Tuning a minibinder against a Bacteroidales Hint domain-containing protein

The starting design is a 68-residue minibinder with three helices: EDLFEALDNLSSEEKQPVYVYLQWRLAELERTGGDPEDIRLVQELIERYEAYLPRYRAERRRERRGRR

It sits against a Hint domain-containing protein from Bacteroidales: MKIKTLFFTLLCLLVFNNSVRAQSSLATGTQITMANDTKKAIDEIVVGDIVLSFNIKDKVYEEDKVKSIEKIMYYRLVRVTLESGVQLTMTADYPIWAEKGWISVDPDQTSANGRNIDVKRCQIGDFVLFYNITSTDYIELSTIQGVMEPTQAYMIELEGRGTIIANGFLVGQKQ

In silico complex, binder last:
Amino acid sequence: MKIKTLFFTLLCLLVFNNSVRAQSSLATGTQITMANDTKKAIDEIVVGDIVLSFNIKDKVYEEDKVKSIEKIMYYRLVRVTLESGVQLTMTADYPIWAEKGWISVDPDQTSANGRNIDVKRCQIGDFVLFYNITSTDYIELSTIQGVMEPTQAYMIELEGRGTIIANGFLVGQKQ
Amino acid sequence: EDLFEALDNLSSEEKQPVYVYLQWRLAELERTGGDPEDIRLVQELIERYEAYLPRYRAERRRERRGRR
């Protein structure tokens, strides 16, 4: 067996592993904060639902309406876990709001997907903004994991340009 | 081995996408019944990165204190 050749091939695949454009999606079961501060699983969201959004530019919370939601099957997702134990499972391109600004697990993919935002690489030890009923806190990111299994996920778009609050994370919309 | 040295020589920003890729690869190998030696080697690379993490996190925390 040519184990060294196999793993050299694996390392080279990282250079060429920019496949078909990933659509920014959140895994089934992700809890979306609604305008009345309740939570609804993303797999139960329908067009016209009113969510709580944070407008980063104006620094205000807003009500925003779901414009579209599309179910997509993924085999490769990423999972970030905060020190509190809270997790978010999503496509690698999904920007999340942190102390240092927008971050994603794969900033190159974020840029390739037409996101018009300045995005830095998500790193273990970054402080991520977490929303919990009328309050926020920055919580240290403890793990970044690759998840490979068939997973239903959802691409959600709001009518406005604000953020979506998913499992307490502020996540960025496609712009 | 050469792969372990290659991993060690990556910057912190280069290591993280390799770690994520190794986790995807391990899950694929386990699901499809891949070669046990390949599974072991991928597991060892993952463990090597995870052993590095405490030092990396301590450095990040020292840098944060220095900014304050």

In binder helix 1, Leu3 touches target Phe8. Helix 2 hydrogen-bonds to the target's backbone through Gln16, Gln23 and Trp24. Helix 3 covers target Ile124 and pairs arginines with target Glu83, Glu99, Asp126 and Glu140.

All structures and binding outcomes here are computed, not measured. Each variant is made from, and compared with, the best design so far, called the parent.

1. Does Tyr56Phe make this binder stickier to the target? Prediction: no, about equally sticky, so the parent stays. Removing the hydroxyl in helix 3 costs a hydrogen bond to target Gln123 and shifts the pose, but the ring still rests on target Ile124. That hydrogen bond appears dispensable.

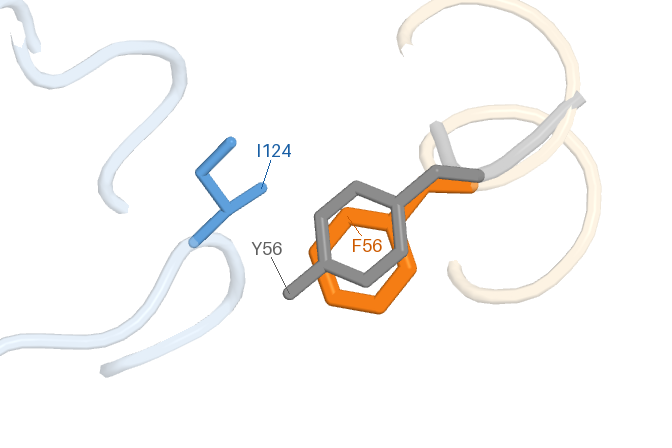
Tyr56Phe by target Ile124, with the old binder laid onto the new pose, the old side chain gray, the new one orange and the target blue. Only one of the repeated predictions is pictured each time, with dashes for its possible hydrogen bonds; a bond that most other predictions lack is treated as absent in the text.

2. If we swap in Gln16Asn and Gln23Gly, does the binder hold on any differently? Prediction: yes, it loses much of its hold, and both are dropped. In helix 2, the shorter Asn16 no longer bonds to the backbone of target Cys122 and Ile124, while Gly23 gives up the bond to target Gly146. Glycine may also loosen the helix, but neither change can be blamed alone.

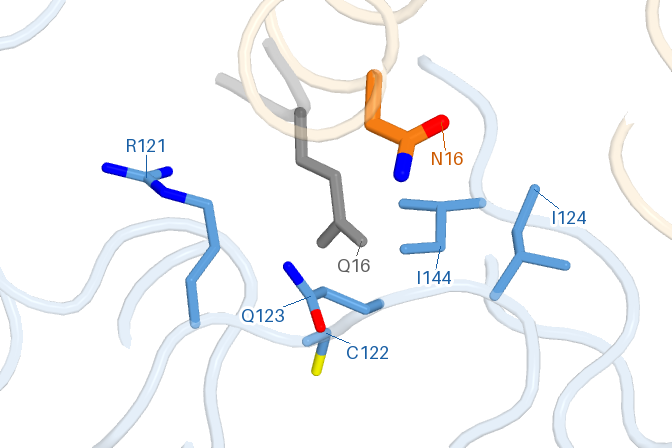
Gln16Asn near target Cys122, Gln123 and Ile124.

3. What do Val20Leu and Arg60His do to binding? Prediction: they impair it greatly, and the parent stands. Leu20 in helix 2 reaches target Val78, Ile144 and Gln145, where valine made little contact. In helix 3, however, His60 loses arginine's salt bridge to target Asp126 and its bond to the backbone of target Ile124. The pose shifts, and either crowding by leucine or the lost bonds could be responsible.

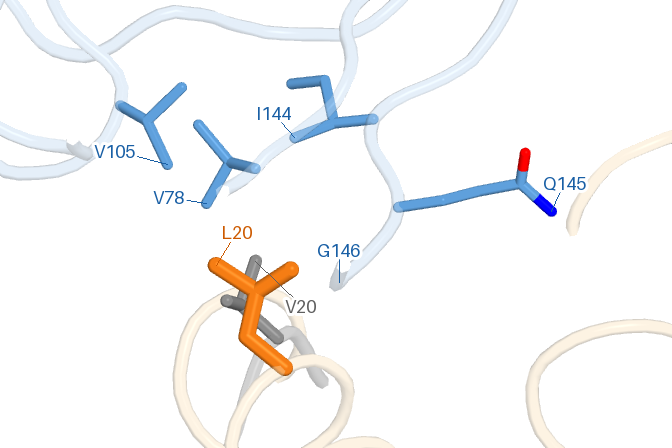
Val20Leu among target Val78, Ile144 and Gln145.

4. Is the Leu3Pro variant likely to gain or lose affinity? Prediction: likely to gain, and it becomes the parent. Binder position 3 trades contact with target Phe8 for target Lys4, and binder Glu13 now meets target Arg121. Proline is often tolerated in a helix's first turn and may help position this end, though the contacts offer no clear explanation.

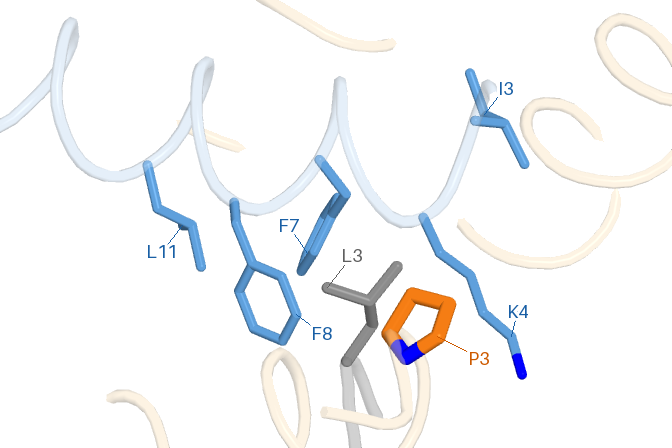
Leu3Pro near target Lys4, Phe7 and Phe8.

5. Would I regret ordering Arg60Lys with Arg64Asn, binding-wise? Prediction: no, binding improves, and both join Pro3 in the parent. In helix 3, Lys60 leans on target Ile124, giving up the salt bridge to target Asp126 but also ending a close approach to the like-charged target Lys100. Asn64 loses a salt bridge to target Glu99, stays against target Phe127, and hydrogen-bonds to the target's Glu140 and Gly125 backbone. The pose shifts, and the short amide may suit the new fit, although this pair cannot separate the two contributions.

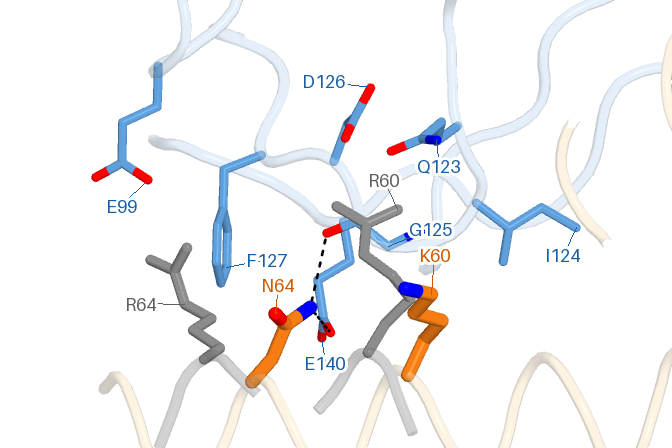
Arg60Lys and Arg64Asn with target Ile124, Gly125, Phe127 and Glu140.

6. How does the Glu28Leu variant compare with the parent in affinity? Prediction: it matches closely and is not adopted. Glu28 in helix 2 forms a salt bridge with target Arg76, whereas leucine finds no lasting partner. The pose shifts and binder Arg68 pairs with target Asp137, which may compensate.

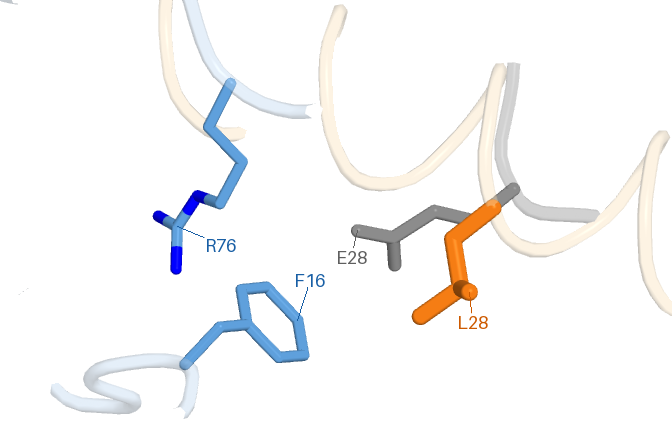
Glu28Leu with target Phe16 and Arg76.

7. Do Leu22Ile and Ala27Glu make the binder stickier? Prediction: no, about as sticky as before, so neither is kept. In helix 2, Ile22 lets go of target Leu10, while Glu27 lies against target Met148 as alanine did. The first contact seems expendable, and the second seems to leave room for a charged side chain.

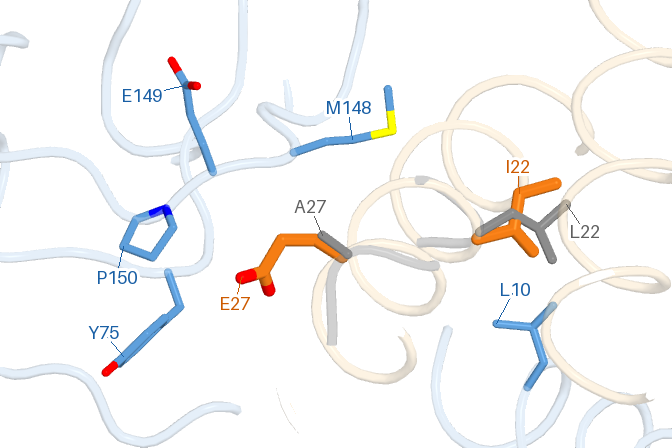
Leu22Ile and Ala27Glu with target Leu10 and Met148.

8. If we swap in Arg57Phe, does the binder's hold change? Prediction: yes, it weakens sharply, and Arg57 stays. This helix 3 arginine pairs with target Glu83, hydrogen-bonds to target Ser142 and lies along target Ile124. Phenylalanine supplies neither charge nor a side-chain hydrogen bond, a plausible cause of the loss. The variant cannot be placed reliably on the target, so its contacts are unknown.

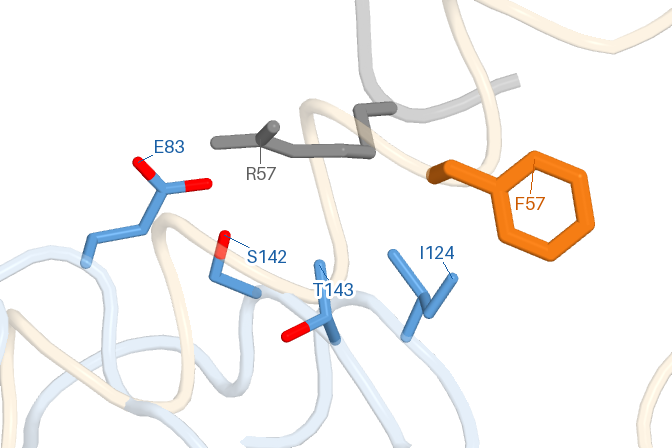
Arg57Phe laid onto the parent's pose, near target Glu83, Ile124 and Ser142.

9. What does Leu26Ala do to binding? Prediction: it leaves binding essentially unchanged, and the parent remains. Shortening this helix 2 side chain removes most of its contact with target Met148, while binder Arg31 picks up target Pro150. Bulk appears optional here.

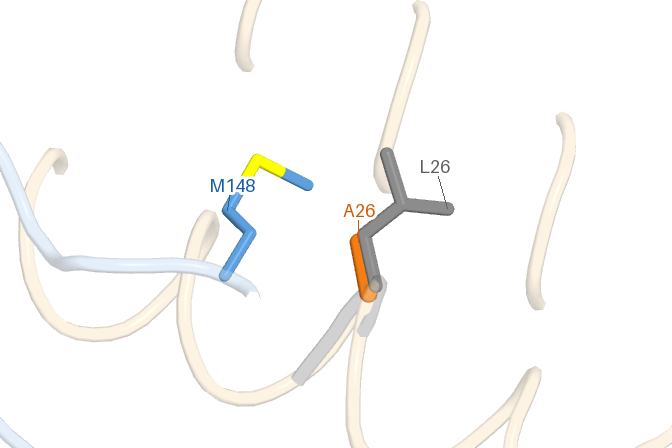
Leu26Ala beside target Met148.

10. Is a variant with Gln16Tyr and Arg67Asn likely to gain or lose affinity? Prediction: likely neither, so it is set aside. Binder Gln16 only grazes the target in this parent, whereas Tyr16 contacts target Arg121, Cys122 and Ile144 and bonds to that cysteine's backbone. In helix 3, Asn67 loses arginine's contacts with target Glu99 and Phe127. The pose shifts, and gains and losses may cancel.

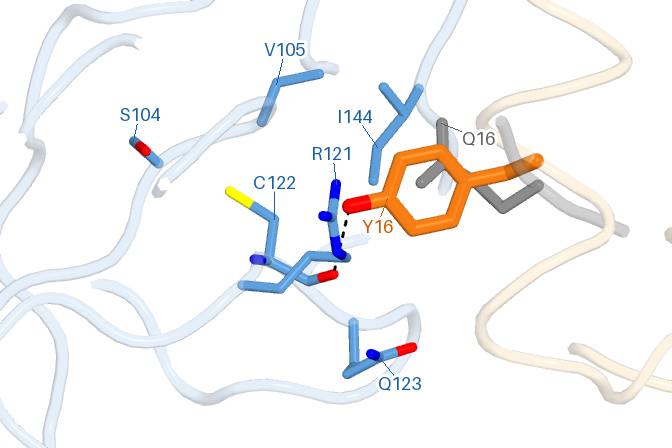
Gln16Tyr with target Arg121, Cys122 and Ile144.

11. Would I regret ordering Gln23Trp with Glu28Gln? Prediction: probably, as binding gets much worse, and both are discarded. Binder Trp23 still covers target Gln145, Gly146 and Met148 but loses the hydrogen bond to that glycine's backbone. The binder's neutral Gln28 loses the salt bridge to target Arg76, and its Arg57 loses contact with target Ile124 and the bond to target Ser142. These losses may add up.

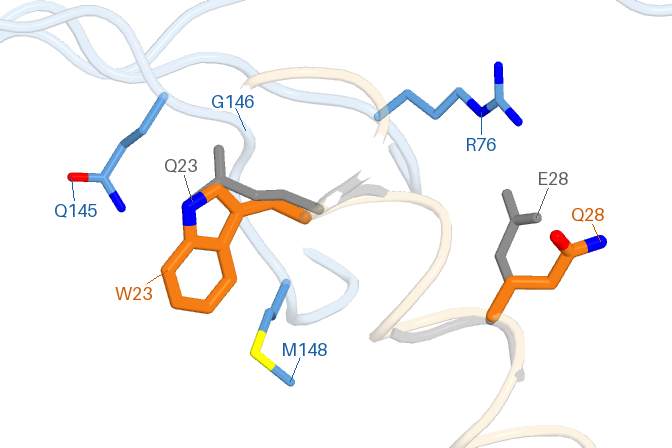
Gln23Trp and Glu28Gln with target Arg76, Gly146 and Met148.

12. How does the variant with Leu7Phe and Gln16His compare with the parent in affinity? Prediction: the two are closely matched, and the parent stays. Leu7 in helix 1 only brushes target Phe7, and its replacement makes no stable contact. Binder His16 reaches target Ile124, while binder Arg57 leaves that residue and loses its bond to target Ser142, perhaps an even trade.

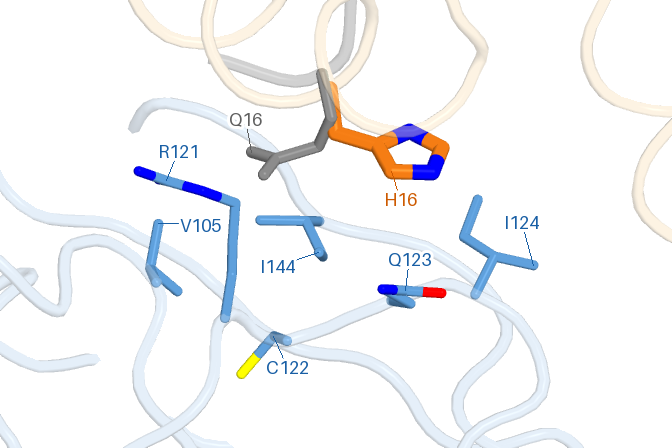
Gln16His near target Cys122, Ile124 and Ile144.

13. Does Gln23Trp alone make the binder stickier? Prediction: no, less sticky, so Gln23 is retained. The ring keeps glutamine's neighbors but again lacks the bond to the backbone of target Gly146, suggesting that bulk cannot replace a well-placed amide. Binder Arg57 also loosens, though variant 12 tolerates that. The drop is smaller than in variant 11, so Glu28Gln may add harm there, even though losing the same salt bridge is tolerated in variant 6.

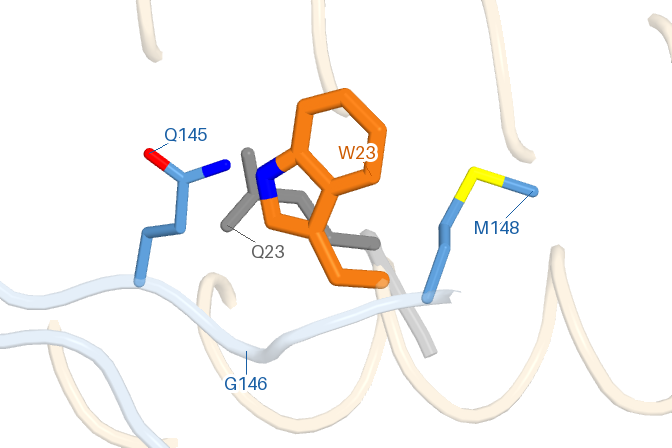
Gln23Trp beside target Gln145, Gly146 and Met148.

14. If we swap in Leu41Val, does the binder hold on differently? Prediction: not really, and the change is not kept. Leu41 in helix 3 touches target Ile3, a contact the shorter valine does not maintain. It seems to contribute little.

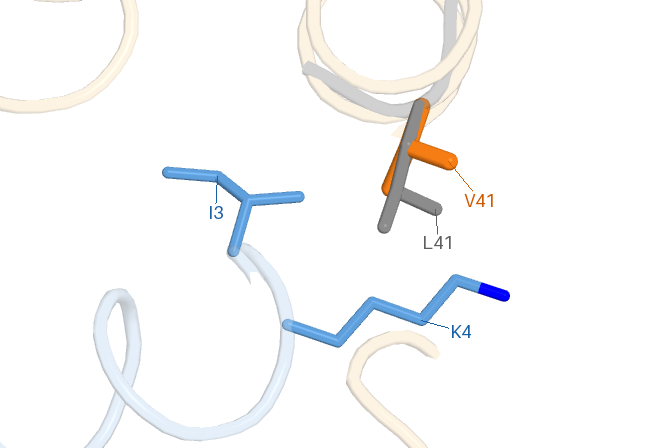
Leu41Val near target Ile3 and Lys4.

15. What do Arg25Leu and Asn64Arg do to binding? Prediction: they impair it severely, and the parent stands. Position 25 in helix 2 has little target contact either way. Binder Arg64 keeps target Phe127 and the bond to target Gly125, but loses target Glu140 as the pose shifts. This points toward position 64, without excluding an effect of Leu25.

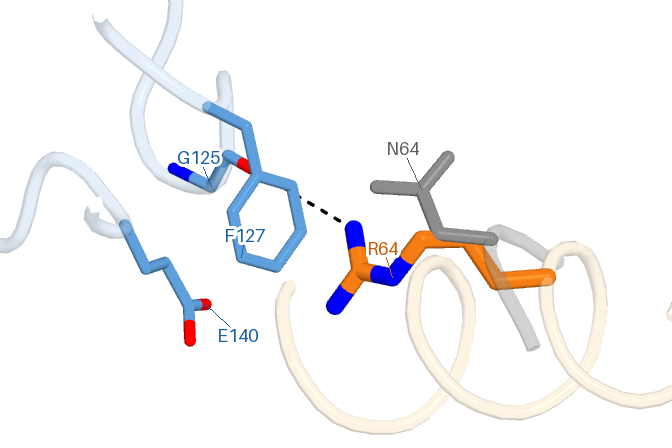
Asn64Arg with target Gly125, Phe127 and Glu140, the old binder laid onto the new pose.

16. Is the Glu28Asp variant likely to gain or lose affinity? Prediction: affinity probably holds, and the parent is unchanged. The shorter acid in helix 2 still forms the salt bridge with target Arg76, whose flexible side chain can presumably accommodate either length.

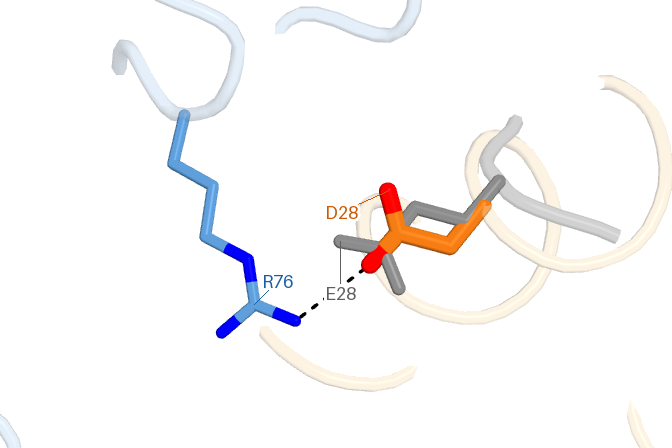
Glu28Asp beside target Arg76.

17. Is Asn64Arg alone something I'd regret ordering? Prediction: probably, since binding gets far worse, and Asn64 stays. Arginine regains the salt bridge to target Glu99 and still touches target Phe127, but the bonds to target Gly125 and Glu140 vanish and the pose shifts. Variant 15 also loses the bond to target Glu140. With binder Lys60 present, the compact amide thus appears to seat helix 3 better than a long, charged side chain.

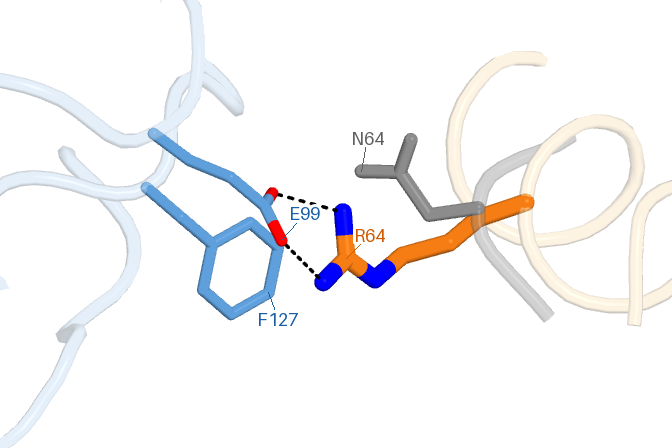
Asn64Arg with target Glu99 and Phe127, the old binder laid onto the new pose.

The best design carries Leu3Pro, Arg60Lys and Arg64Asn, has a confidently modelled interface, and is predicted to bind far better than the start: EDPFEALDNLSSEEKQPVYVYLQWRLAELERTGGDPEDIRLVQELIERYEAYLPRYRAEKRRENRGRR

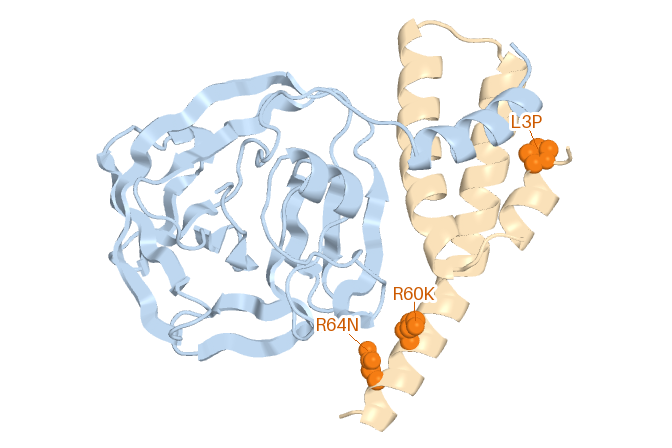
The final complex, with the target pale blue, the binder pale orange and the side chains that differ from the start as orange spheres.

For this target, the predictions favor precisely placed polar side chains. They favor glutamine at binder position 23 for the backbone of target Gly146, arginine at 57 for target Glu83, and asparagine at 64 for target Gly125 and Glu140. Proline is favored at binder position 3, which finally rests on target Phe7. Binder Lys60 is never tested alone, and binder Trp24, bonded to the backbone of target Leu77, is never varied.

The predictions are more forgiving at binder positions 26, 28, 41 and 56, where the single changes tried make little difference. They argue against aromatic replacements at 23 or 57, and against restoring arginine at 64 alongside Lys60, even when it offers a salt bridge.